The binder covers a patch of strands and loops on a Rieske (2Fe-2S) protein from the Terrabacteria group, possibly one domain of a larger protein. Acidic side chains are scattered across this surface, among glycines, a methionine and a proline. The binder is an 84-residue miniprotein that meets it with its own strands and loops. All structures here are computed, and every gain or loss in binding is a prediction, not a measurement.

Target sequence: MAEFITVAATSDVEEGAAKAFEVKGAEVAVARSGSALYAFSDICTHRHCNLSMGGEIDGTTIRCECHGSMFSMETGEVIEGPATEAIKTYGVREQDGQIQVEA

Starting binder: QLPPRRLFVNFLEQGGKLYVTFWDRIRLLERKELPADMTVEEMLDIIREKYGDHEYVYEYAENGLIAKATLTRGNEIVTVFFPQ

Modelled complex:
């Protein structure tokens, strides 16, 4: 059964930024854009660059710095290659001053 | 001061074909098929014709070919991704 796991304080992920956390053995990026948080695999499906390392966030989209693959942070679907496979997304919430990922 | 205008150009190899896409942030402006044997230098000619007044900074792949170019002019930043 999935559970919410605390990964950070609310202030640890700033608007327009992403940070990576280990959640049950997976590398999970948490990004803040607008008033929303998004959680998704930090591993770009093209060549395994870390999306949180220099990824460009705009609206609900993240663009990988390495080769420019674009993904929806909402659904994980590929918007622009060279990646061809979606990234996994996770539930995420803010509660009691904490960011929590559902895994 | 207003945030920079963010433009992107992607040269992509897909299914044995070469494409270029042009973006204003997350809005696709244009997608065009290119000759499959186009060289990186010819791709740079396309970029220079369109963004001739920008300052160019290059990043290189391990094979020595250009992987990425960052172009700046005033409040405009263009990021160009080249195929590997």

The first candidate is Arg6Trp + Asn10Tyr, on the binder's first strand. Arg6 forms a salt bridge with target Glu56, and Asn10 hydrogen-bonds to the backbone of target Gly68. The pair is strongly disfavored by the calculation. No reliable binding arrangement emerges. Two polar contacts are exchanged for bulky rings, and either change could be responsible.

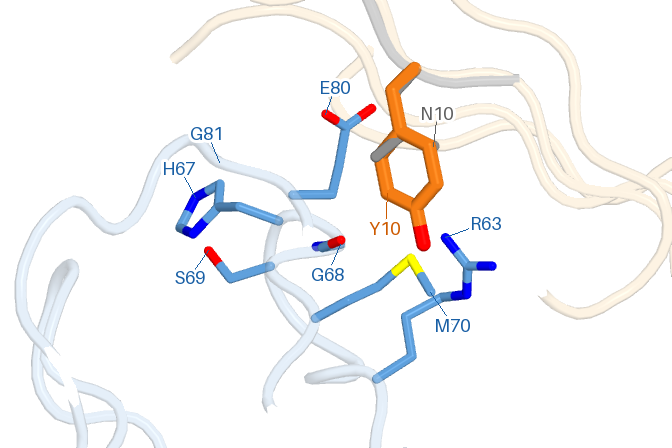
Asn10Tyr laid onto the earlier pose near target Arg63, Gly68 and Glu80, with the old side chain gray, the new one orange and target residues blue. Only one of the repeated predictions is pictured each time, with dashes for its possible hydrogen bonds; some don't hold up in repeat predictions, and the text doesn't count them.

Gln84Leu alters the binder's terminal residue, which rests against target His67. The modelled interface is about as good as before, and the change is not kept. Leucine reaches target His46 and Arg47 as well as His67, but wider contact from a chain end apparently adds little.

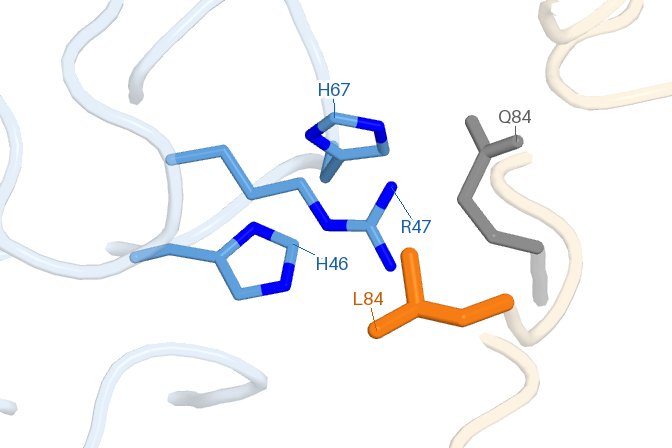
Gln84Leu beside target His46, Arg47 and His67.

Arg6His + Thr21Asn replaces the arginine paired with target Glu56 and the second-strand threonine that hydrogen-bonds to target Glu80. The modelled interface deteriorates sharply. The binder's placement becomes uncertain. Histidine is shorter than arginine and usually uncharged, so it probably cannot sustain the salt bridge, though the asparagine may share the blame.

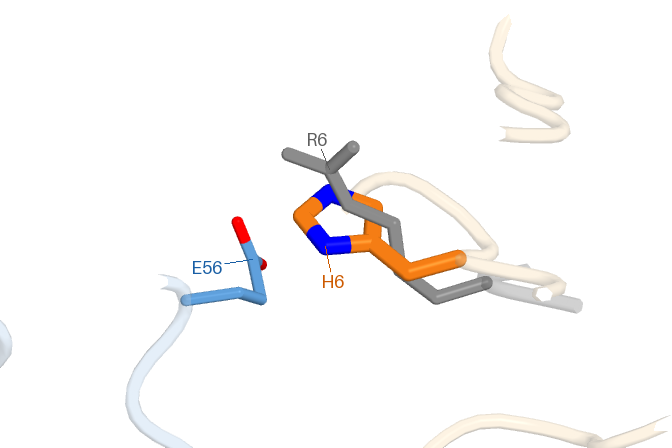
Arg6His near target Glu56.

Next comes Leu65Glu + Phe81Trp. Binder Leu65 lies in a loop without lasting target contact, while Phe81, on the sixth strand, lies against target Cys66, His67 and Gly68. The pair is predicted to stabilize the complex, and this becomes the best design so far. The new glutamate also stays clear of the target. Trp81 packs against target Arg63, Glu65, His67 and Gly68 and hydrogen-bonds to the backbone of Glu65 and Cys66. Its larger ring and indole NH, a donor that phenylalanine lacks, plausibly explain the gain, although neither change is tested alone.

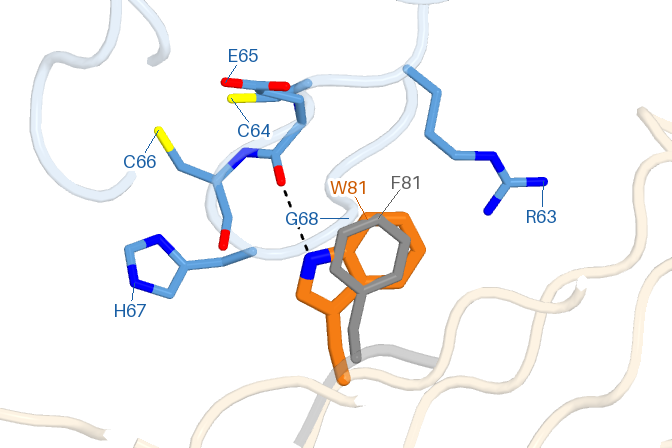
Phe81Trp against the target stretch from Arg63 to Gly68.

Thr21Lys changes a threonine that both touches and hydrogen-bonds to target Glu80. The calculation disfavors it heavily. Despite its complementary charge, lysine only grazes Glu80. Binder Asn10 switches its hydrogen bonding from target Gly68 to Glu80 and Gly81, and the binder's Arg25 and Ile26 lose contacts with target Arg63 and Met70, respectively. The long side chain seems not to fit a site so close to the acid.

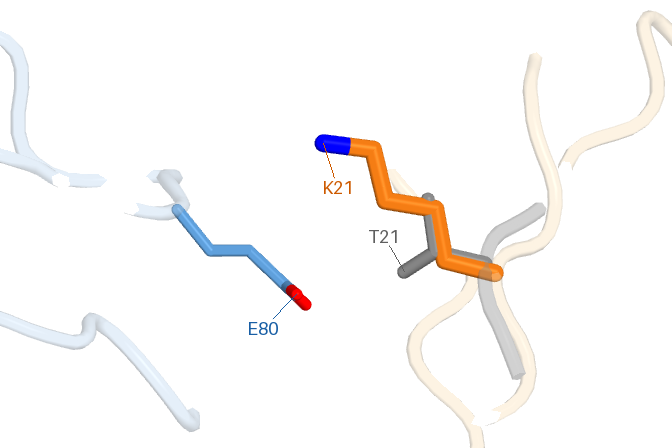
Thr21Lys beside target Glu80.

Arg6Asn changes only the arginine that forms the salt bridge with target Glu56. It is predicted to destabilize the complex severely. Asparagine still hydrogen-bonds to Glu56, while binder Asn10 stops packing against target Glu80. A short, neutral donor appears to be a poor substitute for a long, charged one.

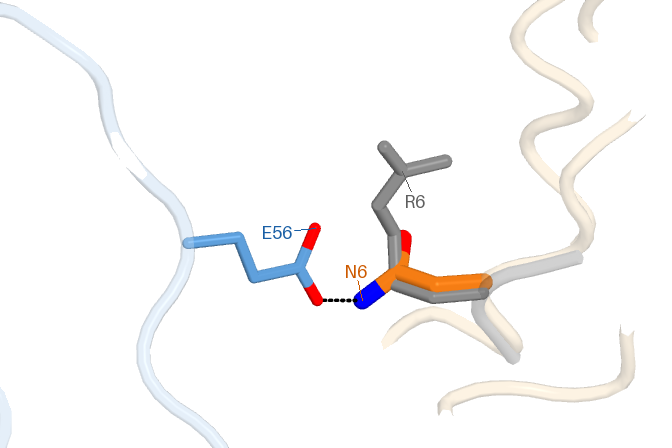
Arg6Asn beside target Glu56.

Gln14Arg falls on a first-strand residue that has no persistent contact with the target. The modelled interface deteriorates greatly. No dependable pose is found, and the glutamine's contacts offer no explanation.

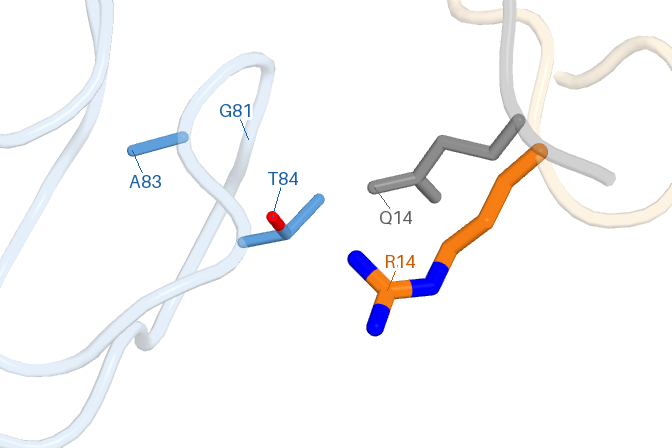
Gln14Arg near target Gly81, Ala83 and Thr84.

Ile26Ser alters a binder loop residue nestled against target Asp58, Thr61 and Met70. The calculation favors it, making this the best design so far. Serine gives up Met70 but stays against Asp58 and Thr61, and hydrogen-bonds to Asp58 through both side chain and backbone. Elsewhere, binder Asn10 gains hydrogen bonds to target Glu80 and the Gly81 backbone, and binder Trp23 gains contact with target Arg63. A small hydroxyl probably suits the carboxylate better than a branched hydrocarbon does.

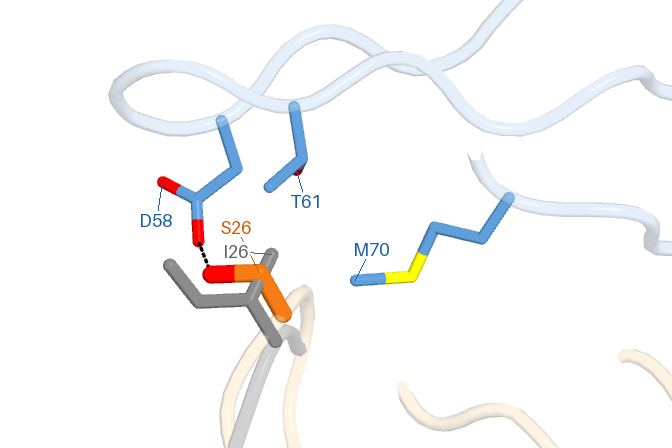
Ile26Ser among target Asp58, Thr61 and Met70.

Leu12Ala trims a first-strand leucine that covers target Gly81 and Pro82. The change is predicted to destabilize the complex. Alanine makes no lasting contact, presumably because a methyl group cannot reach the proline ring and the neighboring backbone.

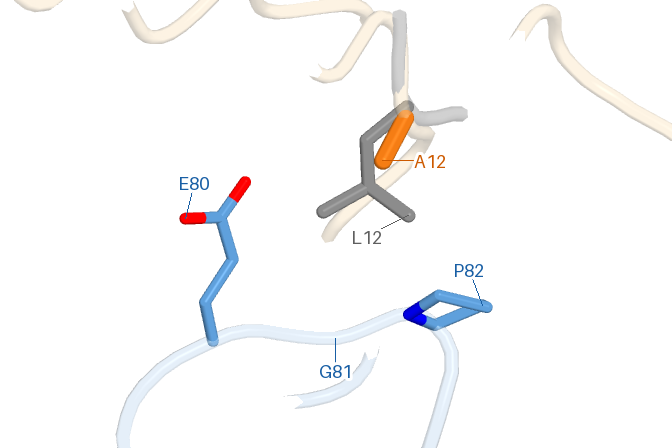
Leu12Ala near target Glu80, Gly81 and Pro82.

Trp23Glu + Trp81His replaces both interface tryptophans. Binder Trp23 lies against target Arg63, Met70 and Glu80, and Trp81 covers Arg63 and the loop from Glu65 into Gly68, with hydrogen bonds to its backbone. The calculation strongly disfavors the pair. The binder no longer has a well-defined placement. Lost aromatic surface and a new acid near Glu80 are both plausible causes, and their effects cannot be separated.

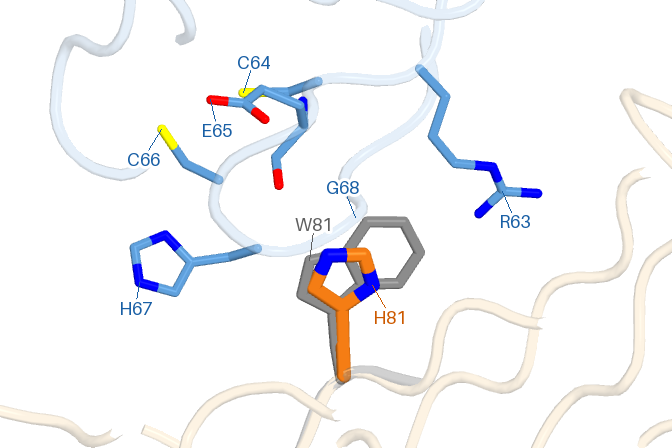
Trp81His laid onto the earlier pose beside target residues Arg63 to Gly68.

Leu12Asp again changes the leucine over target Gly81 and Pro82. The modelled interface deteriorates markedly. Aspartate still touches both residues, so contact alone is evidently not enough. The likely cost is a carboxylate partly shielded from water, against a proline and close to target Glu80. Together with the alanine result, this points to a need for nonpolar bulk.

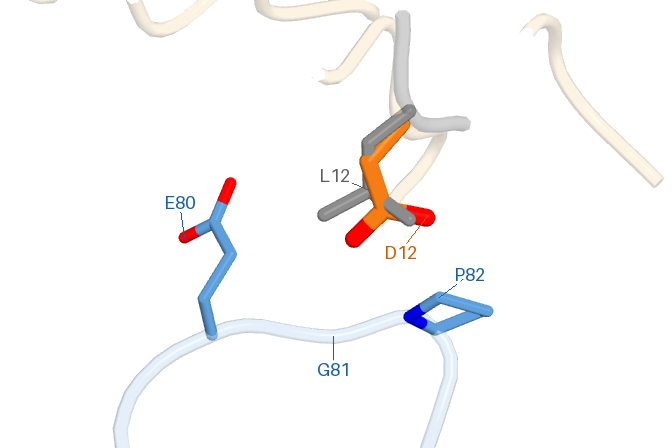
Leu12Asp near target Glu80, Gly81 and Pro82.

Asn10Asp alters the amide that now touches target Glu80 and hydrogen-bonds to it and to the Gly81 backbone. A large destabilization of the complex is predicted. No trustworthy pose results. Aspartate has nearly the same shape, but it lacks the amide's donor group and probably repels Glu80.

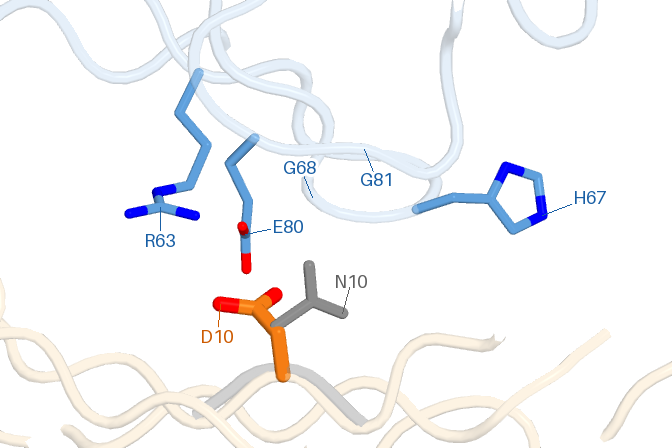
Asn10Asp laid onto the earlier pose near target Gly68, Glu80 and Gly81.

Asn10Tyr + Trp81Arg changes that same asparagine, bonded to target Glu80 and Gly81, along with the tryptophan covering target Arg63 and Glu65 to Gly68. This candidate is heavily disfavored by the calculation. Tyr10 lies against target Arg63, His67 and Gly68, while Arg81 touches Cys66 and forms a salt bridge with Glu65. Binder Leu12 trades target Gly81 for His67, and binder Thr21 loses Glu80, which pairs with binder Arg31 instead. The new salt bridges apparently cannot repay the lost hydrogen bonds and ring packing, but neither change can be singled out.

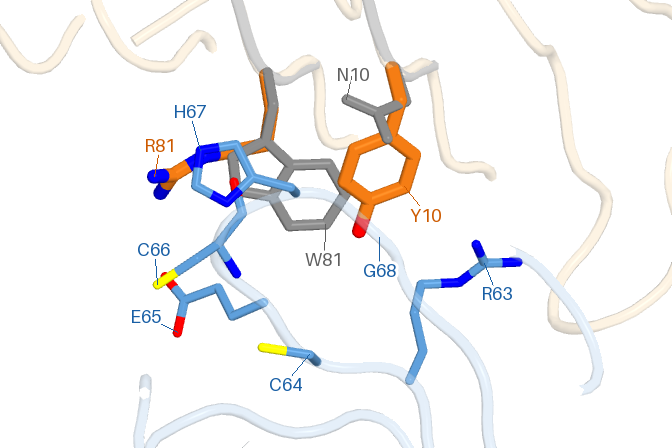
Trp81Arg + Asn10Tyr by target residues Arg63 to Gly68, with the old binder laid onto the new pose.

Thr21Ser removes a methyl group from the residue that touches and hydrogen-bonds to target Glu80. The modelled interface improves, and the candidate is carried forward as the best design so far. Serine keeps the hydrogen bond, and binder Arg31 gains a salt bridge to the same glutamate. Binder Asn10 no longer packs on Glu80, and Arg25 loses its bonds to target Ile57 and Asp58. The smaller side chain may leave Glu80 more room to meet its partners, which would also fit the result with lysine.

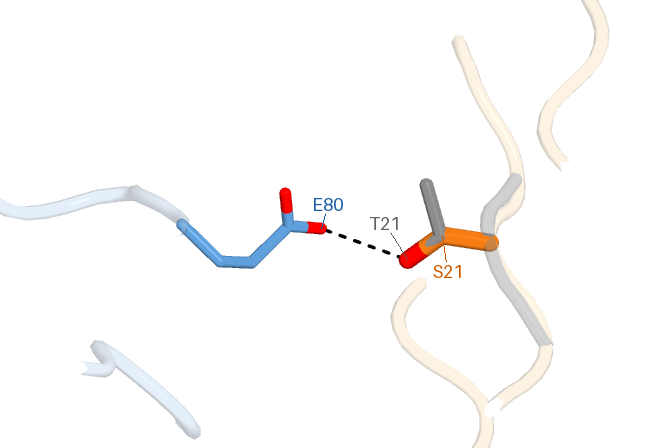
Thr21Ser beside target Glu80.

Val40Ile sits in the binder's first helix, where valine makes no sustained target contact. The calculation is essentially indifferent, and valine stays. Isoleucine does not engage the target either, as expected for a conservative change away from the interface.

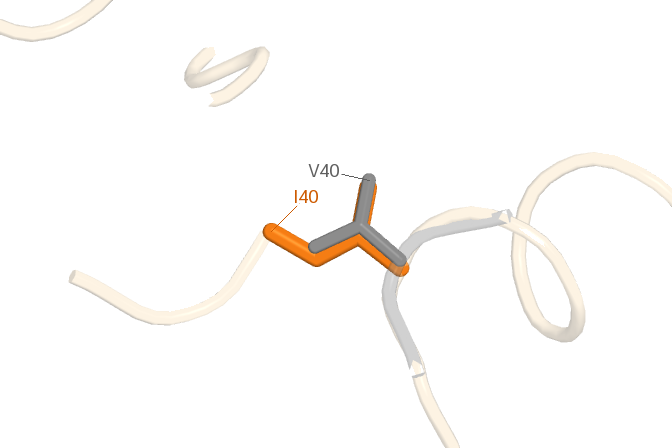
Val40Ile, with no target residue close enough to be drawn.

Arg6Gln returns to the arginine that lies against target Glu56 and pairs with its charge. It is predicted to destabilize the complex greatly. Glutamine hardly reaches Glu56, and binder Arg25 regaining its bonds to target Ile57 and Asp58 does not compensate. As with asparagine, the missing charge and reach are the likely cause.

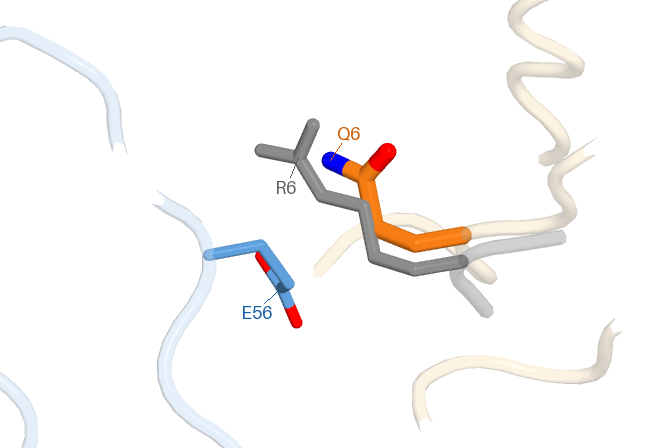
Arg6Gln near target Glu56.

Ser26Gly removes the side chain that hydrogen-bonds to target Asp58 and touches Asp58 and Thr61. The calculation disfavors the change. Only the backbone hydrogen bond to Asp58 survives. Serine's advantage over isoleucine therefore seems to involve its hydroxyl as well as its size, and glycine may also loosen the loop.

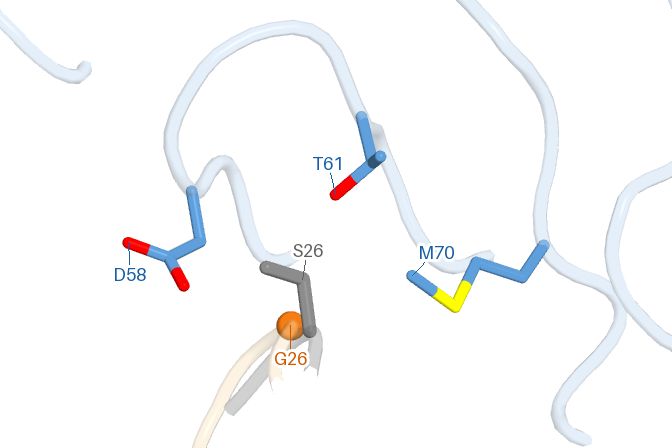
Ser26Gly near target Asp58, Thr61 and Met70.

Arg31Lys changes the third-strand residue that forms a salt bridge with target Glu80. Predicted stability is roughly unchanged, and arginine is retained. Lysine makes the same salt bridge, suggesting that either positive group serves. Binder Arg25 picks up bonds to target Ile57, Asp58 and Arg63, with no evident net benefit.

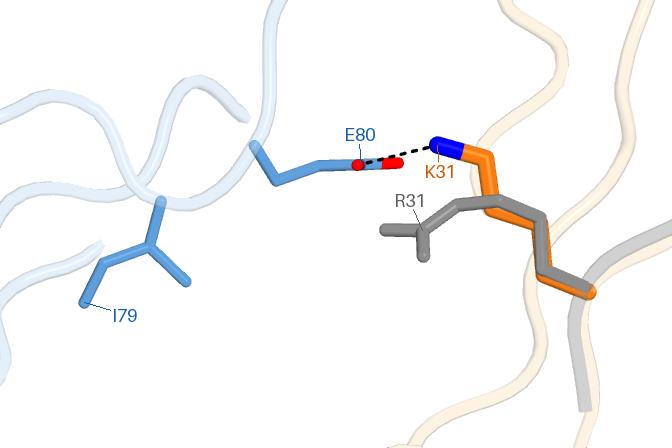
Arg31Lys beside target Ile79 and Glu80.

Arg25Ser shortens a binder loop residue that now forms a salt bridge with target Glu56 and rests on Asp58. The modelled interface deteriorates steeply. Serine still touches Asp58, but the salt bridge is gone. Although this arginine's partners vary between models, a positive charge near these acids appears important.

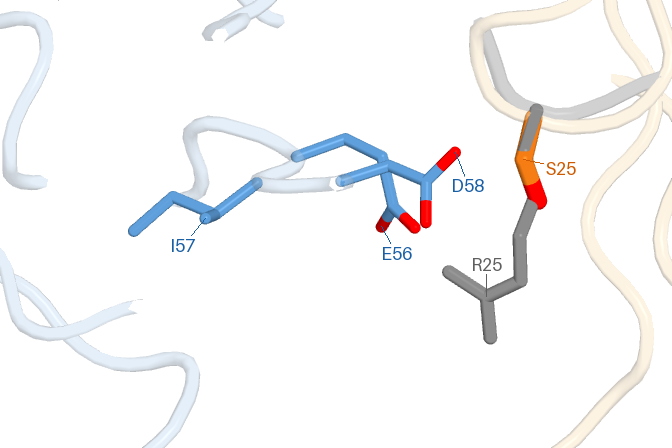
Arg25Ser near target Glu56, Ile57 and Asp58.

The best design overall carries Thr21Ser + Ile26Ser + Leu65Glu + Phe81Trp. The calculation favors it strongly over the starting binder, and its interface is modelled with confidence.

Final binder: QLPPRRLFVNFLEQGGKLYVSFWDRSRLLERKELPADMTVEEMLDIIREKYGDHEYVYEYAENGEIAKATLTRGNEIVTVWFPQ

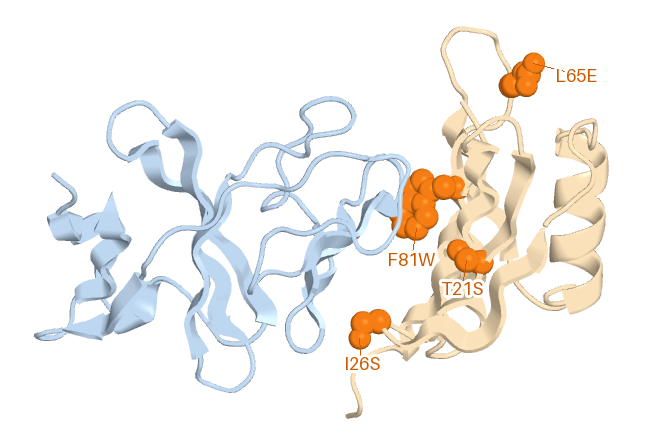
The whole final complex, with the target pale blue, the binder pale orange and side chains that differ from the start as orange spheres.

The predictions favor a binder that meets this target's acids with side chains of the right charge and length. Target Glu56 calls for arginines at binder positions 6 and 25, and Asp58 for a small hydroxyl at 26. Around target Glu80, the preferred set is an amide at 10, serine at 21, and either arginine or lysine at 31.

Nonpolar packing completes the modelled interface: leucine at 12 over target Gly81 and Pro82, tryptophan at 23 on Arg63, Met70 and Glu80, and tryptophan at 81 along the Glu65 to His67 loop, whose backbone binder Lys68 also hydrogen-bonds. Support for the tryptophans comes only from their contacts and from paired changes. The calculations argue against acids at 10 or 12, alanine at 12, lysine at 21, glycine at 26, neutral replacements at 6 or 25 and, for unclear reasons, arginine at 14. The nonpolar changes tried at 40 and 84 make little predicted difference.